# Fitting a helical minibinder to an ankyrin repeat protein

A surface that mixes aromatic and aliphatic side chains with charged ones poses a chemical problem: a binder must cover the nonpolar groups without stripping water from charges it cannot pair. The target here, an ankyrin repeat domain-containing protein from Bacillota, offers such a surface to a 70-residue minibinder. All complexes are modelled, and the outcomes are predictions drawn from them, not measurements.

Target sequence: MTAEKLFELACAGETETLRELYHSGQRLDVTYEKFGKEHSLIMGAFRNRQWHTVRWLLGNGAKLTPAEQAEINDRYQEMRLIEEMQENS

Starting binder: NREARRLREQVRQLRIALEKIKADPTLQEEAVVERKKEAGSDVPISPETAITALQVDAAMLDDQYLAAAQ

Backbone model:
Amino acid sequence: MTAEKLFELACAGETETLRELYHSGQRLDVTYEKFGKEHSLIMGAFRNRQWHTVRWLLGNGAKLTPAEQAEINDRYQEMRLIEEMQENS
Amino acid sequence: NREARRLREQVRQLRIALEKIKADPTLQEEAVVERKKEAGSDVPISPETAITALQVDAAMLDDQYLAAAQ
Repeated sequence: MTAEKLFELACAGETETLRELYHSGQRLDVTYEKFGKEHSLIMGAFRNRQWHTVRWLLGNGAKLTPAEQAEINDRYQEMRLIEEMQENS
Repeated sequence: NREARRLREQVRQLRIALEKIKADPTLQEEAVVERKKEAGSDVPISPETAITALQVDAAMLDDQYLAAAQ
């Protein structure tokens, strides 16, 4: 299956389809290149809030670059600050 | 809304635990062991991956909180 289709599945949160492909021998450590940028499956899912797909990919073949880890950490830190503001209101 | 307050408390407790794990290599190794049990796979899991998975858990709980709070 093409990297583009795999990326689309990740962005759409199609965890069951990805799981079936993985168990049939499909590698999921691929990147999709668009407009000179490389897109991993896990970040496609993450940016589209497909949390179950992100969790599954982390356990089953995805590696994060330092930049990708930083993006996830930045989202986490933002949530932490928002929660603190809500507790004070 | 009791569900929203419960979820907000769960997110808070997860964040507290996660900050402790980030500071302590022994707790990081424990998180790796727990993540491997959850994954049920033979793929190597780094401490960084285990921490990232917990950060994603926090995002998932926060979304559940926002949905419940509507």

Each mutant is built on and compared with the current lead, the best design so far. Edits are always in the binder and carry forward only when a mutant takes the lead.

## Around the target's Trp51 and Tyr76

The first mutant combines Val56 to Leu with Asp63 to Asn, both in helix 3. Val56 rests against the target's Trp51, Val54 and Arg55, while Asp63 pairs with its Arg49 and hydrogen-bonds to Trp51. The edits are expected to weaken binding greatly. No reliable bound arrangement emerges, so contacts cannot apportion the blame.

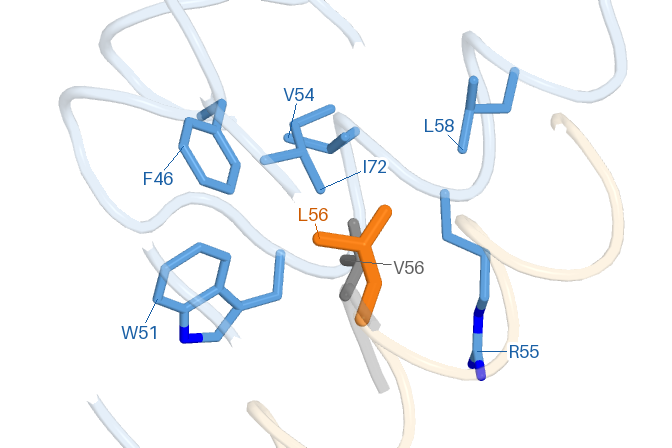
Val56 to Leu, old side chain gray and new one orange, with target residues including Trp51, Val54 and Arg55 in blue. In every panel, a dashed line is a polar contact in that particular model; the text follows the consensus of the predictions, so the two can differ.

Leu18 to Ile alters a helix 1 residue lying against target Tyr76. The predicted effect on binding is neutral. Isoleucine touches the same ring, suggesting that either aliphatic shape serves.

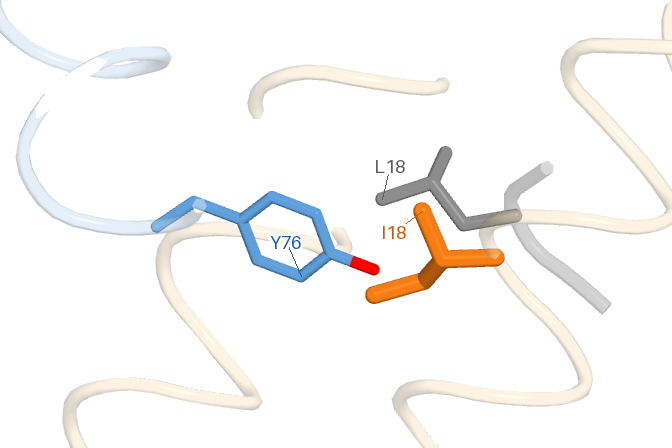
Leu18 to Ile beside target Tyr76.

Val56 to Leu now comes alone, at the contact with target Trp51, Val54 and Arg55. The prediction is unfavorable. Leucine keeps Val54 and reaches target Phe46 but loses the other two, probably because it is too long to sit as valine does. The loss is milder than in the double mutant, implying that Asp63 to Asn adds a cost there.

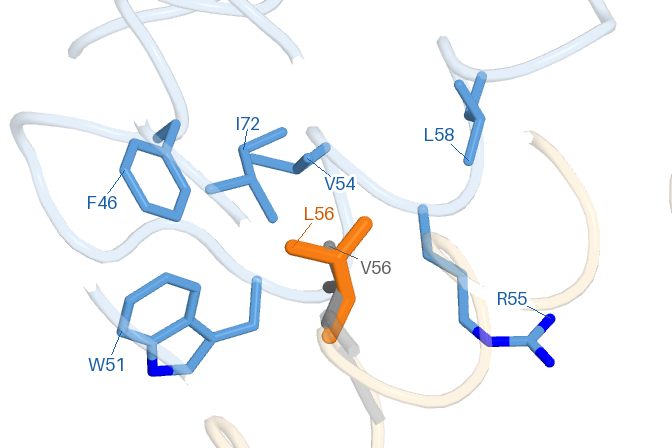
Val56 to Leu among target Phe46, Trp51, Val54 and Arg55.

Ala59 to Val enlarges a helix 3 side chain that touches target Trp51. Predicted affinity stands about level with that of the current lead. Valine also reaches target Arg75 and Tyr76, while binder Arg15 leaves Tyr76, perhaps an even trade.

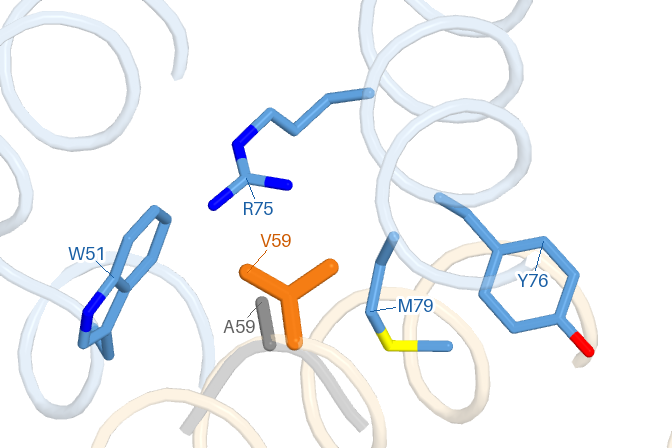
Ala59 to Val near target Trp51, Arg75 and Tyr76.

Arg8 to Glu, in helix 1, accompanies Asp63 to Gln. Arg8 touches target Gln86, and Asp63 engages target Arg49 and Trp51. The pair is expected to weaken binding. Gln63 keeps the hydrogen bond to Trp51 but forfeits the salt bridge, and Glu8 only grazes target Glu83. Either change of charge could be responsible.

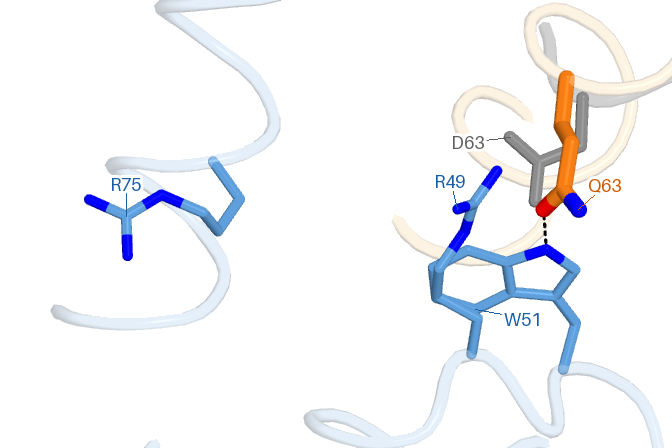
Asp63 to Gln with target Arg49 and Trp51.

Asp62 to Phe replaces a helix 3 acid resting on target Met79. The computed effect is neutral. The ring adds target Ile82, and binder Tyr65 gains a hydrogen bond to target Gln86; these contacts do not explain the lack of benefit.

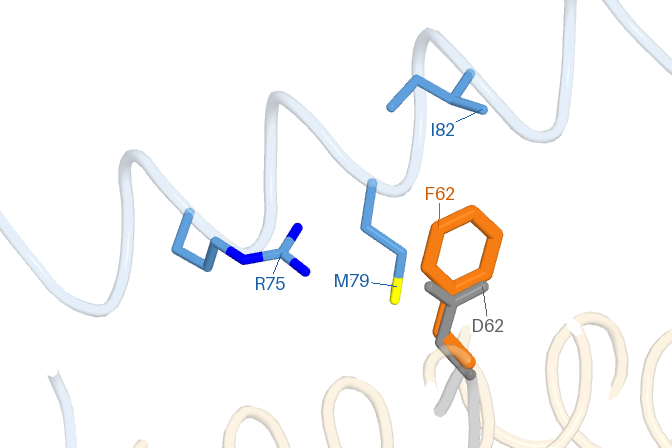
Asp62 to Phe near target Met79 and Ile82.

## Helix 3, from target Arg55 to Asn73

Met60 to Asp changes another residue lying on target Trp51. The prediction is strongly favorable, and this mutant becomes the current lead. Aspartate keeps that contact and forms a salt bridge with target Arg55. Binder Arg35 meanwhile loses both a backbone hydrogen bond and a like-charge encounter with that arginine. Better charge matching is the likely reason for the gain.

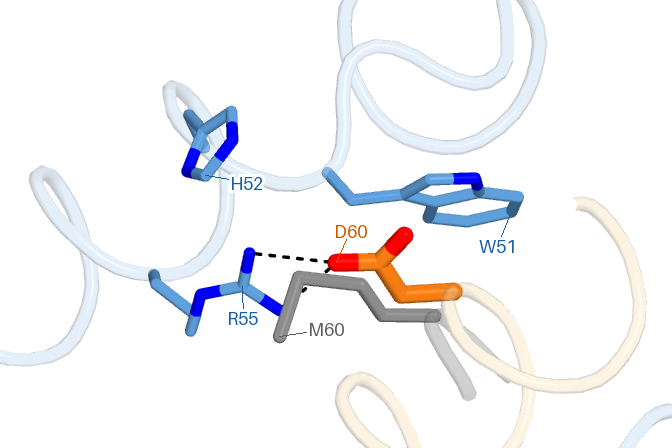
Met60 to Asp with target Trp51, His52 and Arg55.

Ala53 to Ile extends a residue that just brushes target Leu58. Modelled affinity stays roughly level with the current lead's. Isoleucine settles against Leu58, but extra nonpolar contact here apparently adds little.

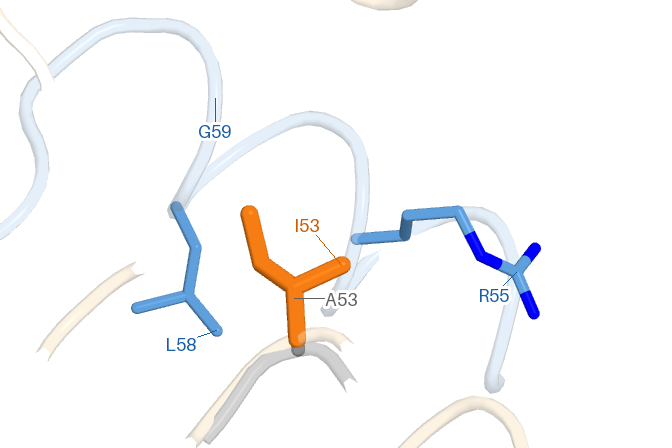
Ala53 to Ile beside target Leu58.

Gln55 to Met replaces an amide that hydrogen-bonds to target Asn73 and leans on Tyr76. The edit is expected to improve binding, and it joins the current lead. Methionine gives up the hydrogen bond but lies along target Ile72, Asn73 and Tyr76. Its flexible, unbranched chain probably follows this surface well and is cheaper to remove from water than an amide.

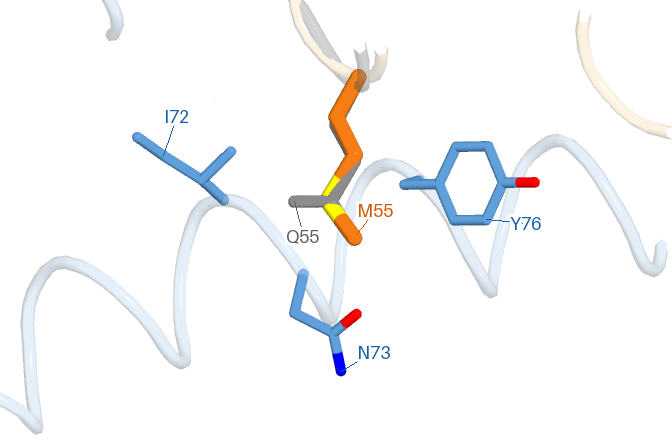
Gln55 to Met with target Ile72, Asn73 and Tyr76.

## The target's Tyr76 helix and the interface rim

Leu18 to Arg puts a charge at the helix 1 contact with target Tyr76. The predicted effect is strongly negative. The binder can no longer be placed with confidence. Since isoleucine is tolerated, the position plausibly needs a compact nonpolar group.

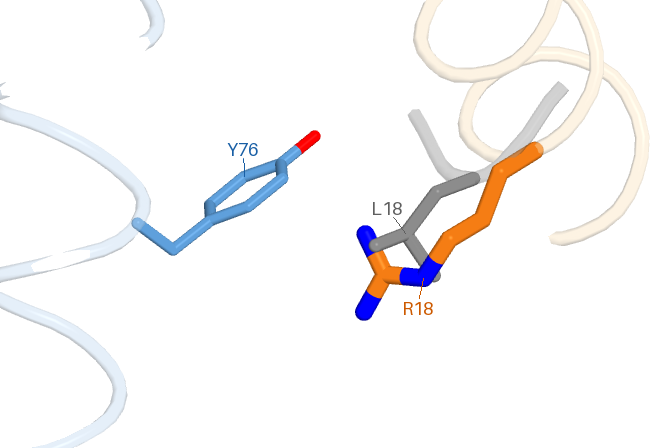
Leu18 to Arg, overlaid on the earlier design's pose, beside target Tyr76.

Arg8 to Thr comes with Ile45 to Thr. In the current lead, Arg8 hydrogen-bonds to target Gln86, and the loop residue Ile45 skims target Gly59. The computed result is highly unfavorable. Neither threonine holds a steady contact, and binder Thr49 loses target Leu58. The two edits' shares cannot be separated.

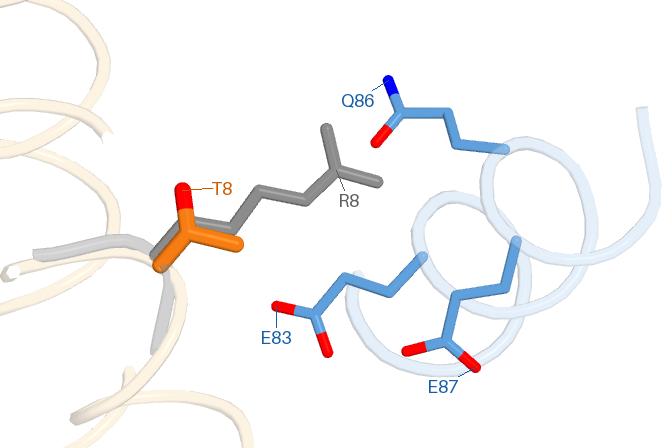
Arg8 to Thr near target Glu83, Gln86 and Glu87.

Met55 to Phe sets a ring where methionine meets target Ile72, Asn73 and Tyr76. Predicted affinity falls far below that of the current lead. Phenylalanine loses Asn73, and binder Arg12, Glu19 and Ala58 lose packing against target Glu83, Arg80 and Tyr76, respectively. Binder Asp62 also nears the like-charged Glu83. The rigid ring seems to shift the binder out of register.

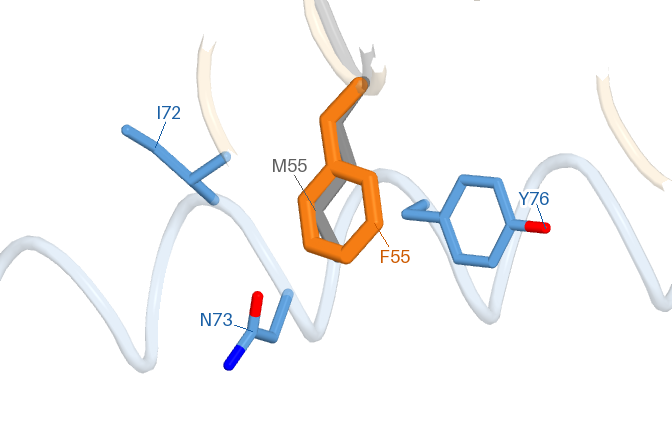
Met55 to Phe with target Ile72, Asn73 and Tyr76.

Ala59 to Ser adds a hydroxyl to a side chain now touching target Trp51 and Arg75. This is expected to weaken binding sharply. There is no trustworthy complex to inspect, but burying an unpartnered hydroxyl would be costly and would fit the tolerance for valine.

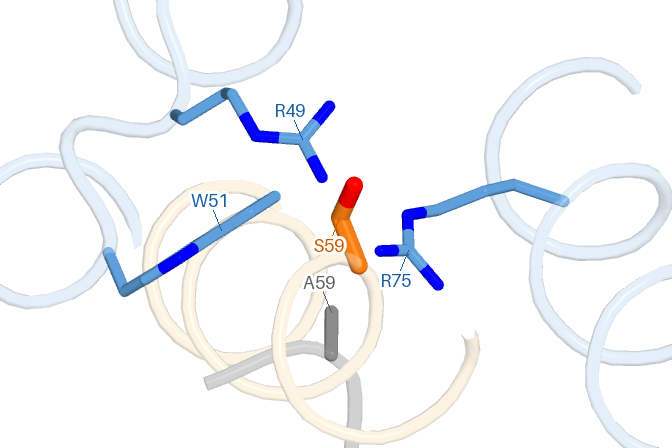
Ala59 to Ser, overlaid on the earlier design's pose, near target Trp51 and Arg75.

Ala59 to Phe is paired with Asp62 to Arg. The alanine touches target Trp51 and Arg75, while the aspartate pairs with Arg75 and rests on Met79. The predicted effect is positive, and both edits enter the current lead. Phe59 contacts target Phe46, Trp51, Arg75 and Tyr76. Arg62 keeps Met79 and bridges to target Glu83, while binder Arg15 moves its charge pairing from Glu83 to target Glu84 and Glu87. A better-filled aromatic pocket and rearranged salt bridges may both contribute, but neither edit is tested alone.

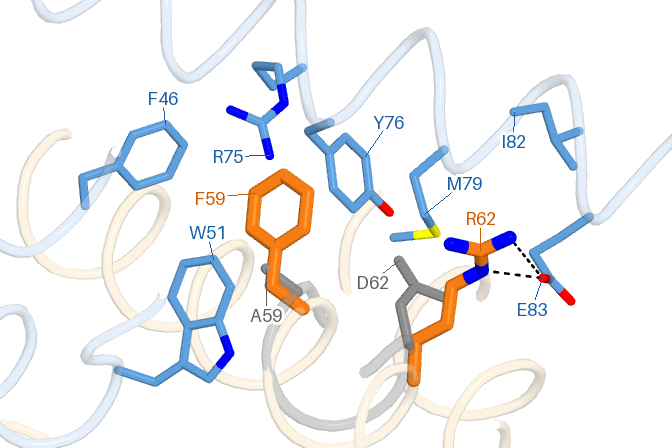
Ala59 to Phe and Asp62 to Arg among target Phe46, Trp51, Arg75, Tyr76, Met79 and Glu83.

Leu18 to Ile returns on this new background, where leucine still meets target Tyr76. The prediction shows no appreciable effect. Isoleucine again holds the contact, suggesting the two are interchangeable, although binder Met55 slips off target Asn73.

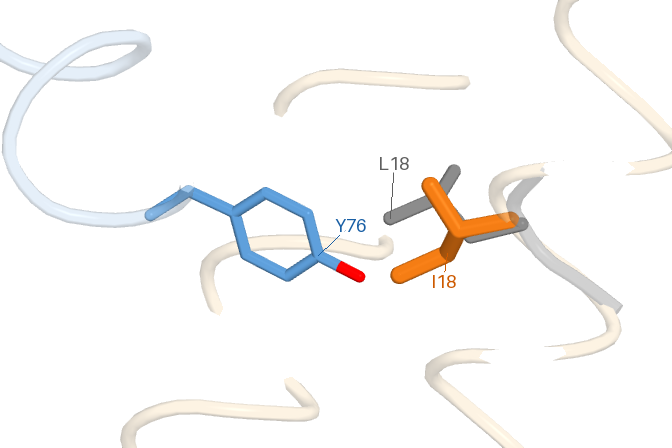
Leu18 to Ile next to target Tyr76.

Ile45 to Met changes the loop residue that skims target Gly59. Computed affinity stands about level with the current lead's. Methionine only brushes target Leu58 and Gly59, probably too lightly to matter.

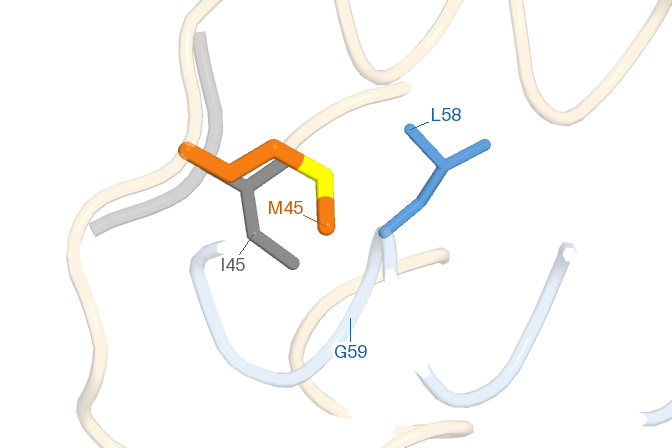
Ile45 to Met near target Leu58 and Gly59.

## The aromatic pocket and its polar neighbors

Phe59 to Leu removes the ring that meets target Phe46, Trp51, Arg75 and Tyr76. The edit is expected to leave binding much as it is. Leucine keeps the first three and exchanges Tyr76 for Met79, while binder Ala58 picks up Tyr76. Nonpolar character thus appears to matter more than aromaticity.

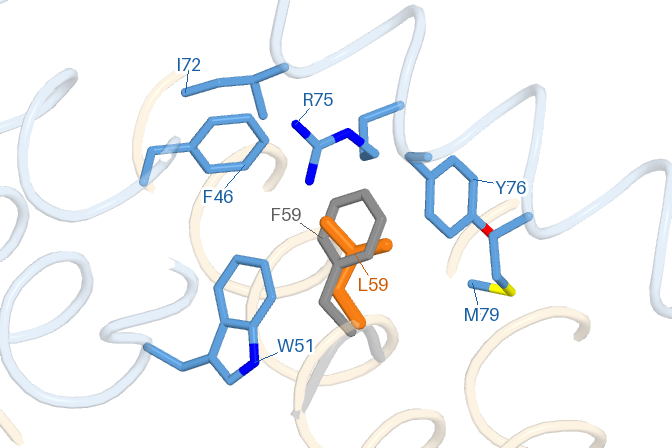
Phe59 to Leu among target Phe46, Trp51, Arg75, Tyr76 and Met79.

Met55 to Lys is combined with Asp63 to Glu. Met55 lies on target Asn73 and Tyr76, and Asp63 engages target Arg49 and Trp51. The modelled effect is neutral. Lysine hydrogen-bonds to Asn73 and still touches Tyr76, and glutamate retains both the salt bridge and the hydrogen bond. Each may preserve what matters, a flexible chain and a negative charge, though opposing effects could also cancel.

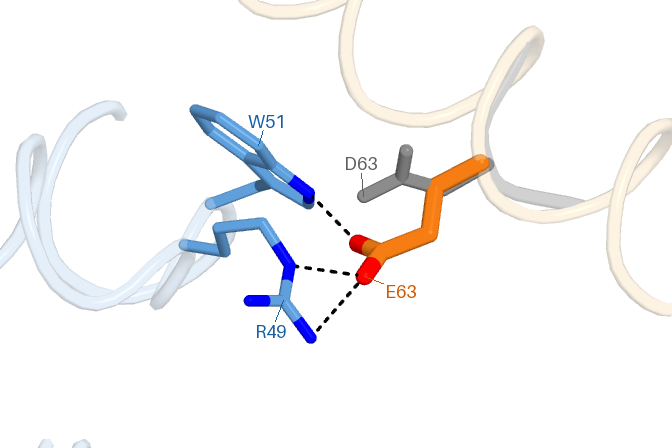
Asp63 to Glu with target Arg49 and Trp51.

## The whole interface

The best design carries Gln55 to Met, Ala59 to Phe, Met60 to Asp and Asp62 to Arg, and is predicted to bind far better than the start.

Final binder: NREARRLREQVRQLRIALEKIKADPTLQEEAVVERKKEAGSDVPISPETAITALMVDAFDLRDQYLAAAQ

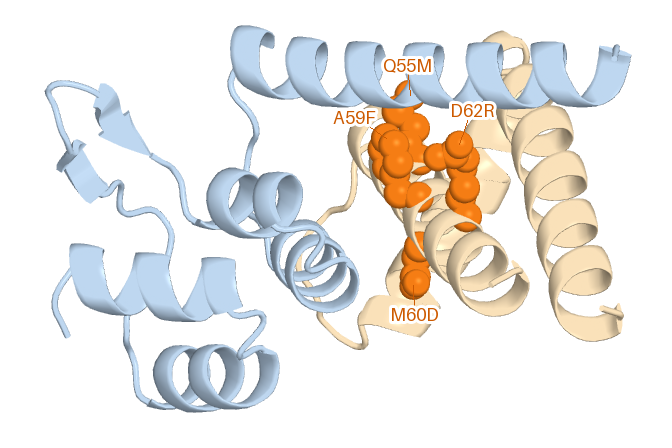
The final complex, target pale blue and binder pale orange, with side chains that differ from the start as orange spheres.

The predictions favor a binder whose helix 3 presents a nonpolar center bordered by matched charges. In the center, they favor a flexible, unbranched chain such as methionine at binder position 55, valine at 56, and phenylalanine or leucine at 59. From helix 1, leucine or isoleucine at 18 helps cover target Tyr76.

At the border, the clearest single predicted gain comes from aspartate at binder position 60, which joins binder Asp57 in pairing with target Arg55. An acid at 63 suits target Arg49 and Trp51. Binder arginines at 15 and 62 face the target's Glu83, Glu84 and Glu87, although the benefit of Arg62 is seen only together with Phe59.

The predictions disfavor arginine at binder position 18, phenylalanine at 55, leucine at 56 and serine at 59. Double mutants also warn, less specifically, against neutralizing Asp63, replacing Arg8 or making Ile45 polar. Added nonpolar bulk at 53 or 62 brings more contact but no expected gain in binding.